Scientist: What stands out at this site is an arginine, one positive charge beside a mostly greasy patch of leucine, proline, valine and methionine. The target is the polymerase nucleotidyl transferase domain-containing protein from Patescibacteria group, and the binder is an antibody Fv. I write H: and L: for its heavy and light chains, numbered straight along each sequence; residues without a prefix belong to the target.

Target sequence: MDLQTIKQQALPVLKKHRVSRAAVFGSAVQGEMTAESDVDFLVELPNDVHGFDYIALKLDLEDELKKSLGRDVDVVEYKLIKPSLKSYILPTQMPIY
Starting design: VH: EVKLVESGGGLVQPGGSLTLSCATSGFTLSFYYMYWVRQTPEKRLEWVAYIDNYDDDTYYSDAVKGRFTISRDNAKNTLFLQMSRLKSEDTAVYYCARFWMMFMDYWGQGTSVTVSS VL: DVVMTQTPLSLPVSLGDQASISCRSSQSLLDPDGNNLLHWYLQKPGQSPKLLIYKASNRASGVPDRFSGSGSGTDFTLKISRVEAEDLGVYFCSQGVPIQPVTFGGGTKLEIK

Colleague: Structures and verdicts here are both computed, not measured: a calculation decides whether a mutation strengthens, weakens or preserves binding. Whether any of these designs really binds is unknown.

Scientist: Start in CDR-H3, with asparagine in place of H:Phe103. The phenylalanine has no steady contact with the target. Does the variant gain or lose affinity compared with the starting design?

Colleague: It is predicted to gain affinity, and it becomes the incumbent. The asparagine has no steady target contact either, so the contacts don't explain the gain. Any benefit would have to be indirect.

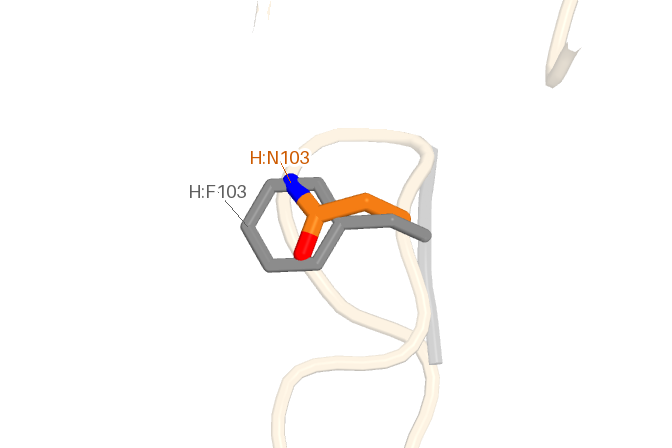
Asparagine in place of H:Phe103, with the old side chain gray, the new one orange and the target blue; no target residue is close enough to be drawn. In every panel, a dashed line is a polar contact in that particular model; only those that persist from model to model count as bonds in the text.

Scientist: Next, phenylalanine in place of H:Asn53, in CDR-H2. The asparagine's side chain hydrogen-bonds to the backbone of Leu90, and the residue also hydrogen-bonds to Gln93. Does the mutation confer improved recognition?

Colleague: No; predicted recognition is about the same, and the incumbent stays. The phenylalanine packs against Tyr78, Leu90 and Gln93 instead. Around it, H:Phe31 gains a backbone hydrogen bond to Gln93, H:Tyr32 packs on Pro95, and H:Asp55 forms a salt bridge with Lys86. In exchange, H:Tyr54 loses its backbone hydrogen bond to Arg21 and its packing on Leu90, and H:Trp100 leaves Val29. Greasy contact probably pays for the lost polar contact.

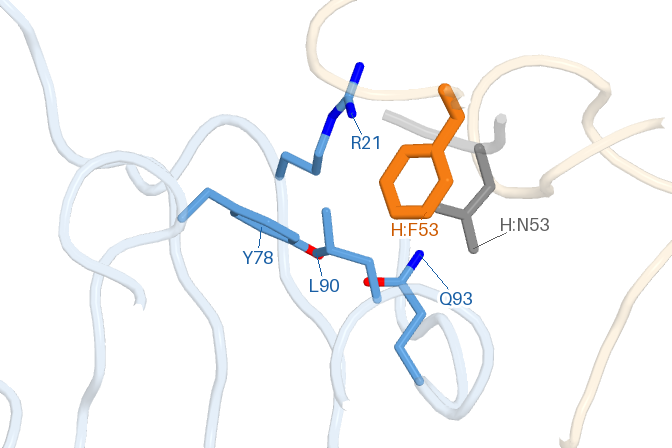
Phenylalanine in place of H:Asn53, with Arg21, Tyr78, Leu90 and Gln93 drawn.

Scientist: In CDR-L3, L:Ile99 makes a hydrogen bond to Ser87 through its backbone. True or false: glutamine in its place makes a weaker binder?

Colleague: False; predicted binding barely shifts, so the incumbent stays. The glutamine keeps the same backbone hydrogen bond to Ser87. Since the side chain isn't what makes that bond, swapping it probably costs little.

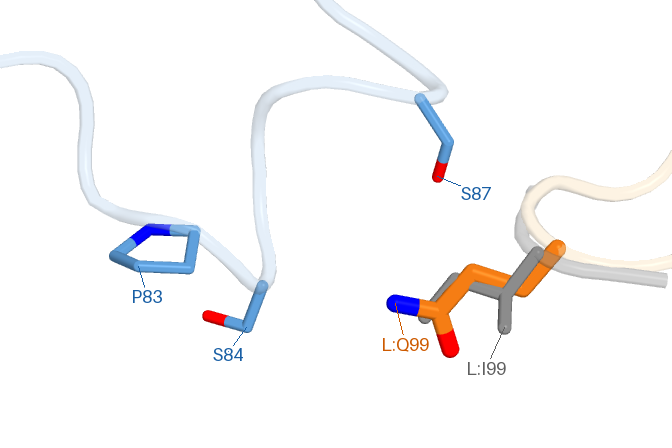
Glutamine in place of L:Ile99, with Pro83, Ser84 and Ser87 drawn.

Scientist: Now leucine in place of H:Tyr33, in CDR-H1. The tyrosine packs on Leu90 and Pro91. Is affinity gained or lost against the incumbent?

Colleague: Lost, by a wide margin in the prediction, so the mutation is dropped. Leucine still packs on Leu90 and Pro91, so the list of neighbours doesn't reveal the problem. What it lacks is the broad aromatic ring and the hydroxyl, and one or both probably matter here.

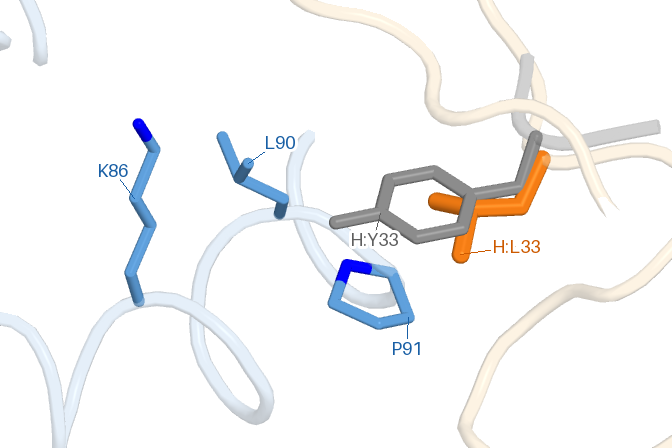
Leucine in place of H:Tyr33, with Lys86, Leu90 and Pro91 drawn.

Scientist: On the light chain, alanine in place of L:Pro32, in CDR-L1. The proline only grazes Tyr88. Does recognition improve?

Colleague: No, predicted recognition worsens, and the incumbent stays. Alanine has no steady contact with the target, and L:Ile99 loses its backbone hydrogen bond to Ser87. Alanine is smaller, which may explain the missing touch on Tyr88, but so slight a contact hardly accounts for the whole drop.

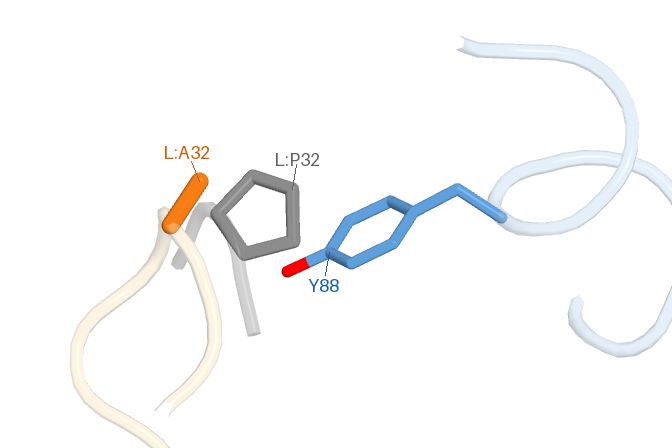
Alanine in place of L:Pro32, with Tyr88 drawn.

Scientist: Two mutations together: lysine in place of H:Tyr33, which packs on Leu90 and Pro91, and asparagine in place of L:Asp31 in CDR-L1, which hydrogen-bonds to Tyr88 and packs on it. True or false: this is a weaker binder?

Colleague: True, it is modelled as far weaker, and the incumbent stays. The model doesn't settle on a placement for either new residue, so there are no new contacts to trust. A charged lysine probably suits the greasy Leu90 and Pro91 poorly. Leucine alone at H:33 also fares badly, but the share due to L:31 can't be separated.

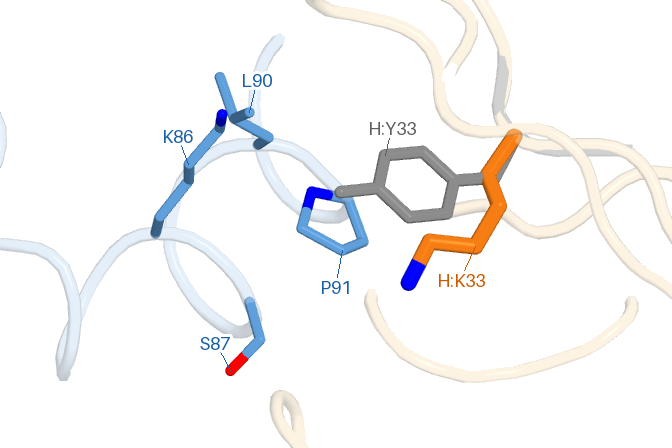
Lysine in place of H:Tyr33, laid onto the earlier design's pose, with Lys86, Ser87, Leu90 and Pro91 drawn.

Scientist: Back to CDR-H2, and asparagine in place of H:Tyr54. The tyrosine packs on Arg21, Tyr78 and Leu90, and its backbone hydrogen-bonds to Arg21. Gain or loss of affinity?

Colleague: A large predicted loss, so the tyrosine stays in the incumbent. The asparagine's position is too uncertain to read contacts from. It is small and polar, so it probably can't replace the packing of an aromatic ring.

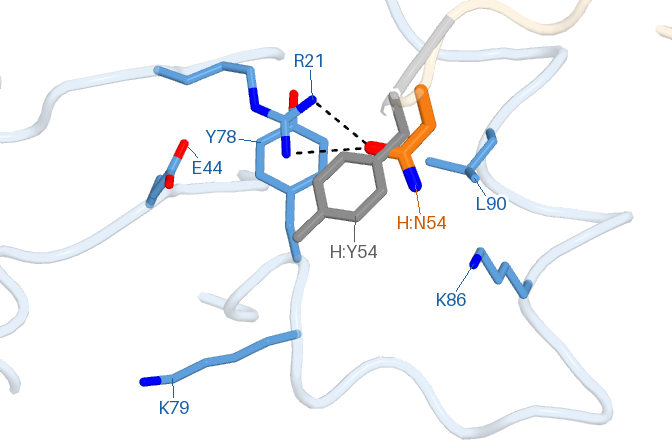
Asparagine in place of H:Tyr54, with Arg21, Glu44, Tyr78, Lys79, Lys86 and Leu90 drawn.

Scientist: Then a pair: phenylalanine in place of H:Tyr54, with the contacts just described, and asparagine in place of L:Pro98 in CDR-L3, which packs on Ser87 and Tyr88. Does the pair improve recognition?

Colleague: Yes, predicted recognition improves, and this design becomes the incumbent. The phenylalanine keeps every contact the tyrosine had, so the hydroxyl seems dispensable. L:Asn98 has no steady contact with the target. Nearby, H:Asp55 gains a salt bridge with Arg21, while L:Ile99 swaps its backbone hydrogen bond to Ser87 for packing on that residue. The new charge pairing may help, but the two mutations can't be credited separately.

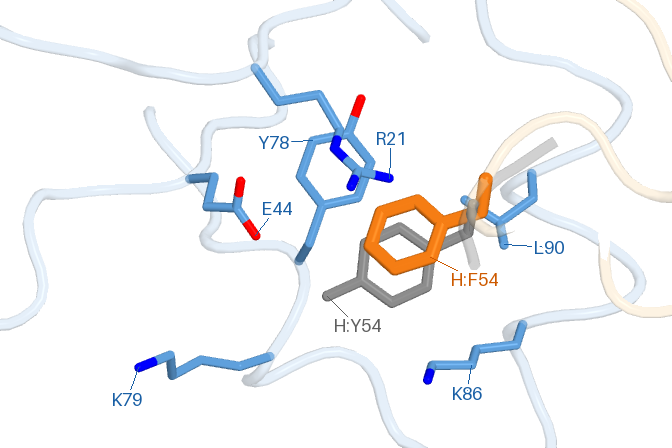
Phenylalanine in place of H:Tyr54, with Arg21, Glu44, Tyr78, Lys79, Lys86 and Leu90 drawn.

Scientist: On that new incumbent, leucine in place of H:Phe99 in CDR-H3, which packs on Pro91, together with glutamine in place of L:Asn35 in CDR-L1, which only brushes Gln30 and Tyr88. True or false: the result binds more weakly?

Colleague: True, it is predicted to be far weaker, and the incumbent stays. The leucine hardly meets Pro91, the glutamine has no steady contact, and L:Ile99 stops packing on Ser87. Losing the aromatic ring against proline is a plausible cause, but the pair leaves the blame unassigned.

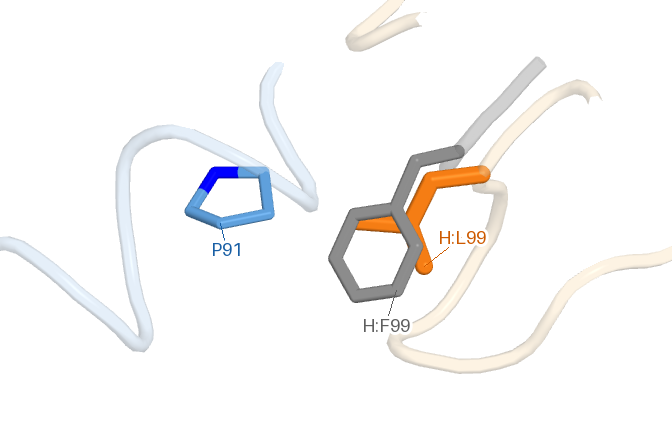
Leucine in place of H:Phe99, with Pro91 drawn.

Scientist: H:Asp55, in CDR-H2, now holds the salt bridge with Arg21. With threonine in its place, is affinity gained or lost?

Colleague: Lost, and heavily, by the prediction; the aspartate stays. Threonine makes no steady contact with the target. It carries no charge, so it can't form a salt bridge with the arginine, which is the likely reason.

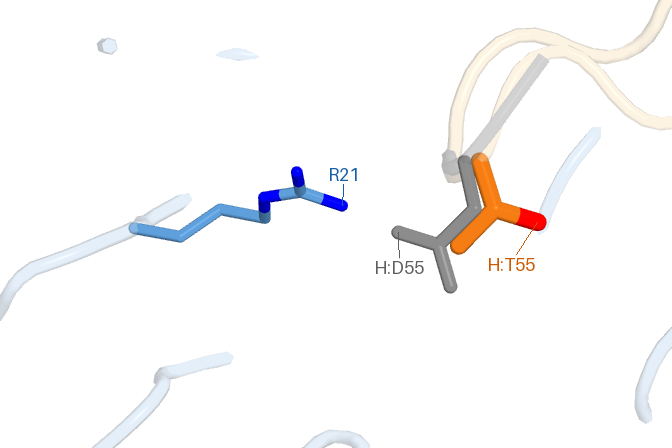
Threonine in place of H:Asp55, with Arg21 drawn.

Scientist: Another CDR-H2 pair: glutamate in place of H:Asp52, which has no steady target contact, and threonine in place of H:Asn53, which hydrogen-bonds to the backbone of Leu90 and to Gln93. Better recognition?

Colleague: No, predicted recognition worsens sharply, and the incumbent stays. There are gains: H:Glu52 forms a salt bridge with Lys86, and H:Thr53 hydrogen-bonds to Arg21 and packs on Leu90. H:Ser30 adds a backbone hydrogen bond to Arg21, while H:Phe31 packs on Arg21 and makes a backbone hydrogen bond to Gln93. But H:Phe54 loses its backbone bond to Arg21 and its packing on Leu90, and H:Asp55 loses its salt bridge. The new contacts apparently don't make up for those.

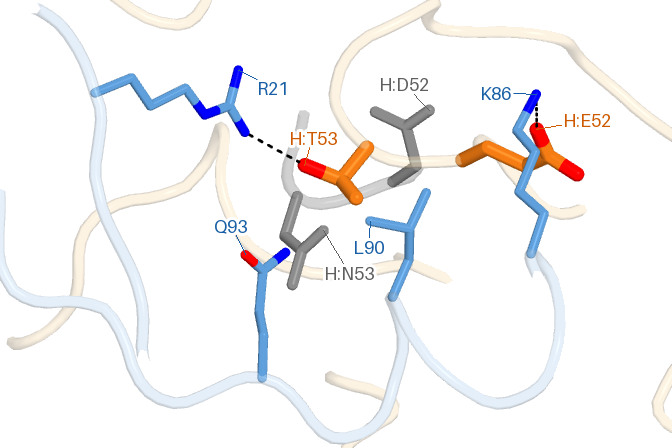
Glutamate in place of H:Asp52 and threonine in place of H:Asn53, with Arg21, Lys86, Leu90 and Gln93 drawn.

Scientist: Separate them, then. Glutamate in place of H:Asp52 alone: true or false, a weaker binder?

Colleague: True, and much weaker in the prediction, so the aspartate stays. The glutamate only skims Lys86, though L:Lys55 gains a salt bridge with Glu32. H:Phe54 loses its backbone hydrogen bond to Arg21 and its packing on Tyr78 and Leu90. The charge is unchanged, so glutamate's extra length is the likelier culprit, perhaps by disturbing its neighbours.

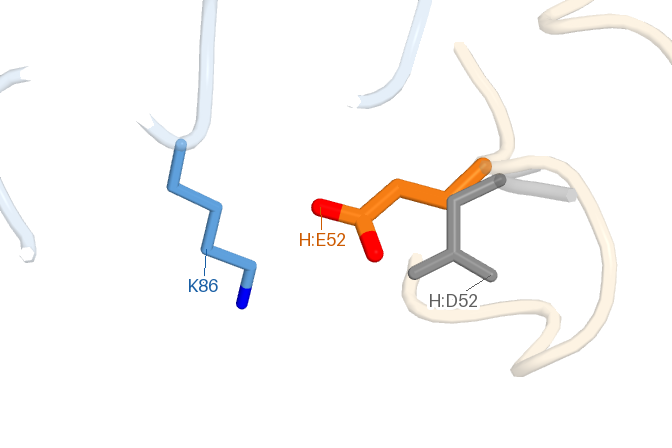
Glutamate in place of H:Asp52, with Lys86 drawn.

Scientist: And threonine in place of H:Asn53 alone, giving up the bonds to Leu90 and Gln93? Gain or loss against the incumbent?

Colleague: Again a large predicted loss, and the asparagine stays. So each half of the pair is harmful by itself. Threonine hydrogen-bonds to Arg21 and packs on Leu90, H:Ser30 makes a backbone hydrogen bond to Arg21, and H:Phe31 packs on Arg21 and Ala22. Once more H:Phe54 loses its backbone bond and its hold on Leu90, and H:Asp55 its salt bridge. Threonine, smaller and without an amide, probably can't do the asparagine's job.

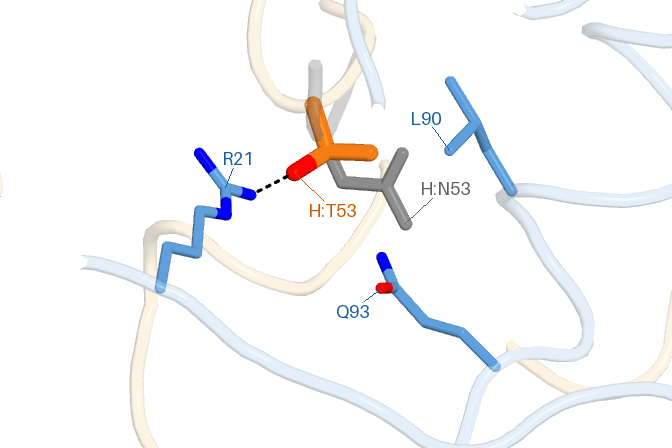
Threonine in place of H:Asn53, with the old binder laid onto the new pose and Arg21, Leu90 and Gln93 drawn.

Scientist: In CDR-H1, H:Phe31 packs on Pro95. Does tyrosine in its place confer improved recognition?

Colleague: No, recognition is predicted to worsen, and the phenylalanine stays. Tyrosine packs on both Met94 and Pro95, and H:Asn53 gains packing on Gln93, so the contacts don't explain the drop. The added polar hydroxyl may be unwelcome beside greasy residues.

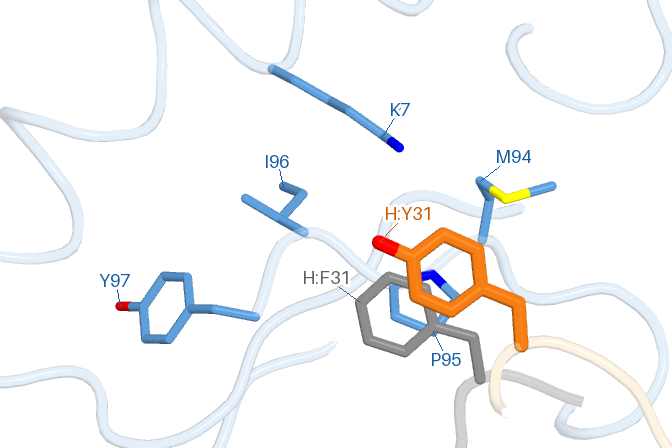
Tyrosine in place of H:Phe31, with Lys7, Met94, Pro95, Ile96 and Tyr97 drawn.

Scientist: Now tyrosine in place of H:Phe54, which packs on Arg21, Tyr78 and Leu90 and has its backbone bond to Arg21, paired with leucine in place of L:Val97 in CDR-L3, which has no steady target contact. True or false: a weaker binder?

Colleague: True, it is predicted to be weaker, and the incumbent stays. The tyrosine keeps the packing but not the backbone hydrogen bond. H:Asn53 loses its bond to Gln93, H:Asp55 loses its salt bridge, and L:Leu97 still touches nothing steadily. The lost polar contacts probably matter, though which mutation causes the drop is unresolved.

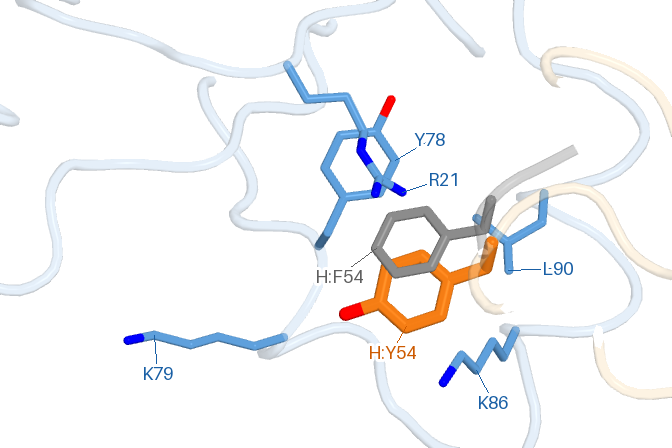
Tyrosine in place of H:Phe54, with Arg21, Tyr78, Lys79, Lys86 and Leu90 drawn.

Scientist: In CDR-H3, isoleucine in place of H:Met101. The methionine packs on Val29, Gln30 and Thr92, and shares a backbone-to-backbone hydrogen bond with Pro91. Is affinity gained or lost?

Colleague: Lost, according to the prediction, and the methionine stays. Isoleucine keeps the backbone bond and the packing on Gln30 but drops Val29 and Thr92. Its shorter side chain probably reaches less of the surface.

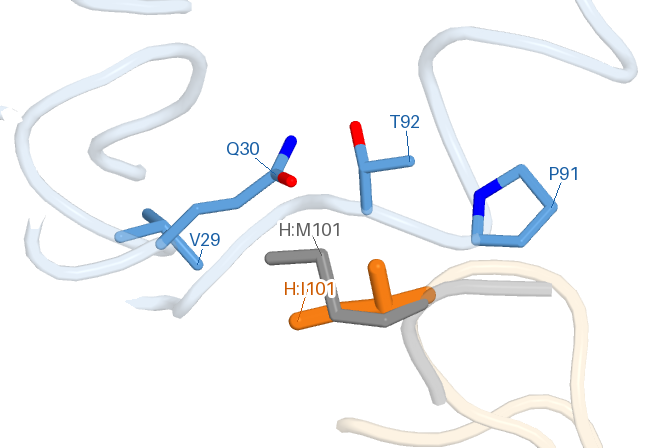
Isoleucine in place of H:Met101, with Val29, Gln30, Pro91 and Thr92 drawn.

Scientist: Which design stands as the overall best?

Colleague: The one with asparagine at H:103, phenylalanine at H:54 and asparagine at L:98. It is predicted to bind far better than the start, with moderate confidence in its modelled interface.

Final design: VH: EVKLVESGGGLVQPGGSLTLSCATSGFTLSFYYMYWVRQTPEKRLEWVAYIDNFDDDTYYSDAVKGRFTISRDNAKNTLFLQMSRLKSEDTAVYYCARFWMMNMDYWGQGTSVTVSS VL: DVVMTQTPLSLPVSLGDQASISCRSSQSLLDPDGNNLLHWYLQKPGQSPKLLIYKASNRASGVPDRFSGSGSGTDFTLKISRVEAEDLGVYFCSQGVNIQPVTFGGGTKLEIK

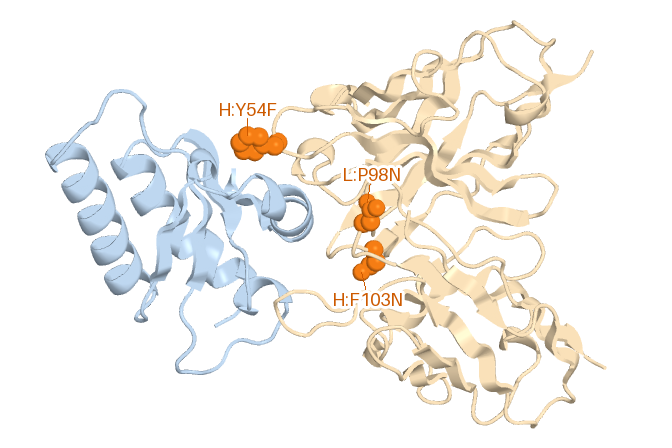
The whole final complex, with the target pale blue, the binder pale orange and the side chains that differ from the start as orange spheres.

Scientist: So what does this target want from a binder?

Colleague: The predictions favor a heavy-chain grip on Arg21 and the greasy stretch from Leu90 to Pro95. At H:33, keep tyrosine against Leu90 and Pro91; leucine fails there, and lysine fails in a pair. At H:54, keep an aromatic ring over Arg21, Tyr78 and Leu90. Phenylalanine looks preferable to tyrosine, though both comparisons include a second mutation, and asparagine does badly.

At H:55, keep a negative charge for Arg21. H:53 favors asparagine: threonine is harmful, while phenylalanine was tolerated, but only before H:54 changed. Leave H:Asp52 alone, since even glutamate is costly. H:31 prefers phenylalanine to tyrosine, and H:101 favors methionine's long, flexible side chain over isoleucine. An aromatic at H:99 looks worth keeping against Pro91, with the doubt that its only test was paired.

On the light chain, keep L:Pro32. L:Asp31 and L:Asp33 both hydrogen-bond to Tyr88 in the final model, but the first was changed only in a pair and the second never. L:99 accepted glutamine in the earlier incumbent. Above all, avoid shrinking the aromatic residues, removing the charge that faces Arg21, or assuming that a new contact makes up for a disturbed CDR-H2.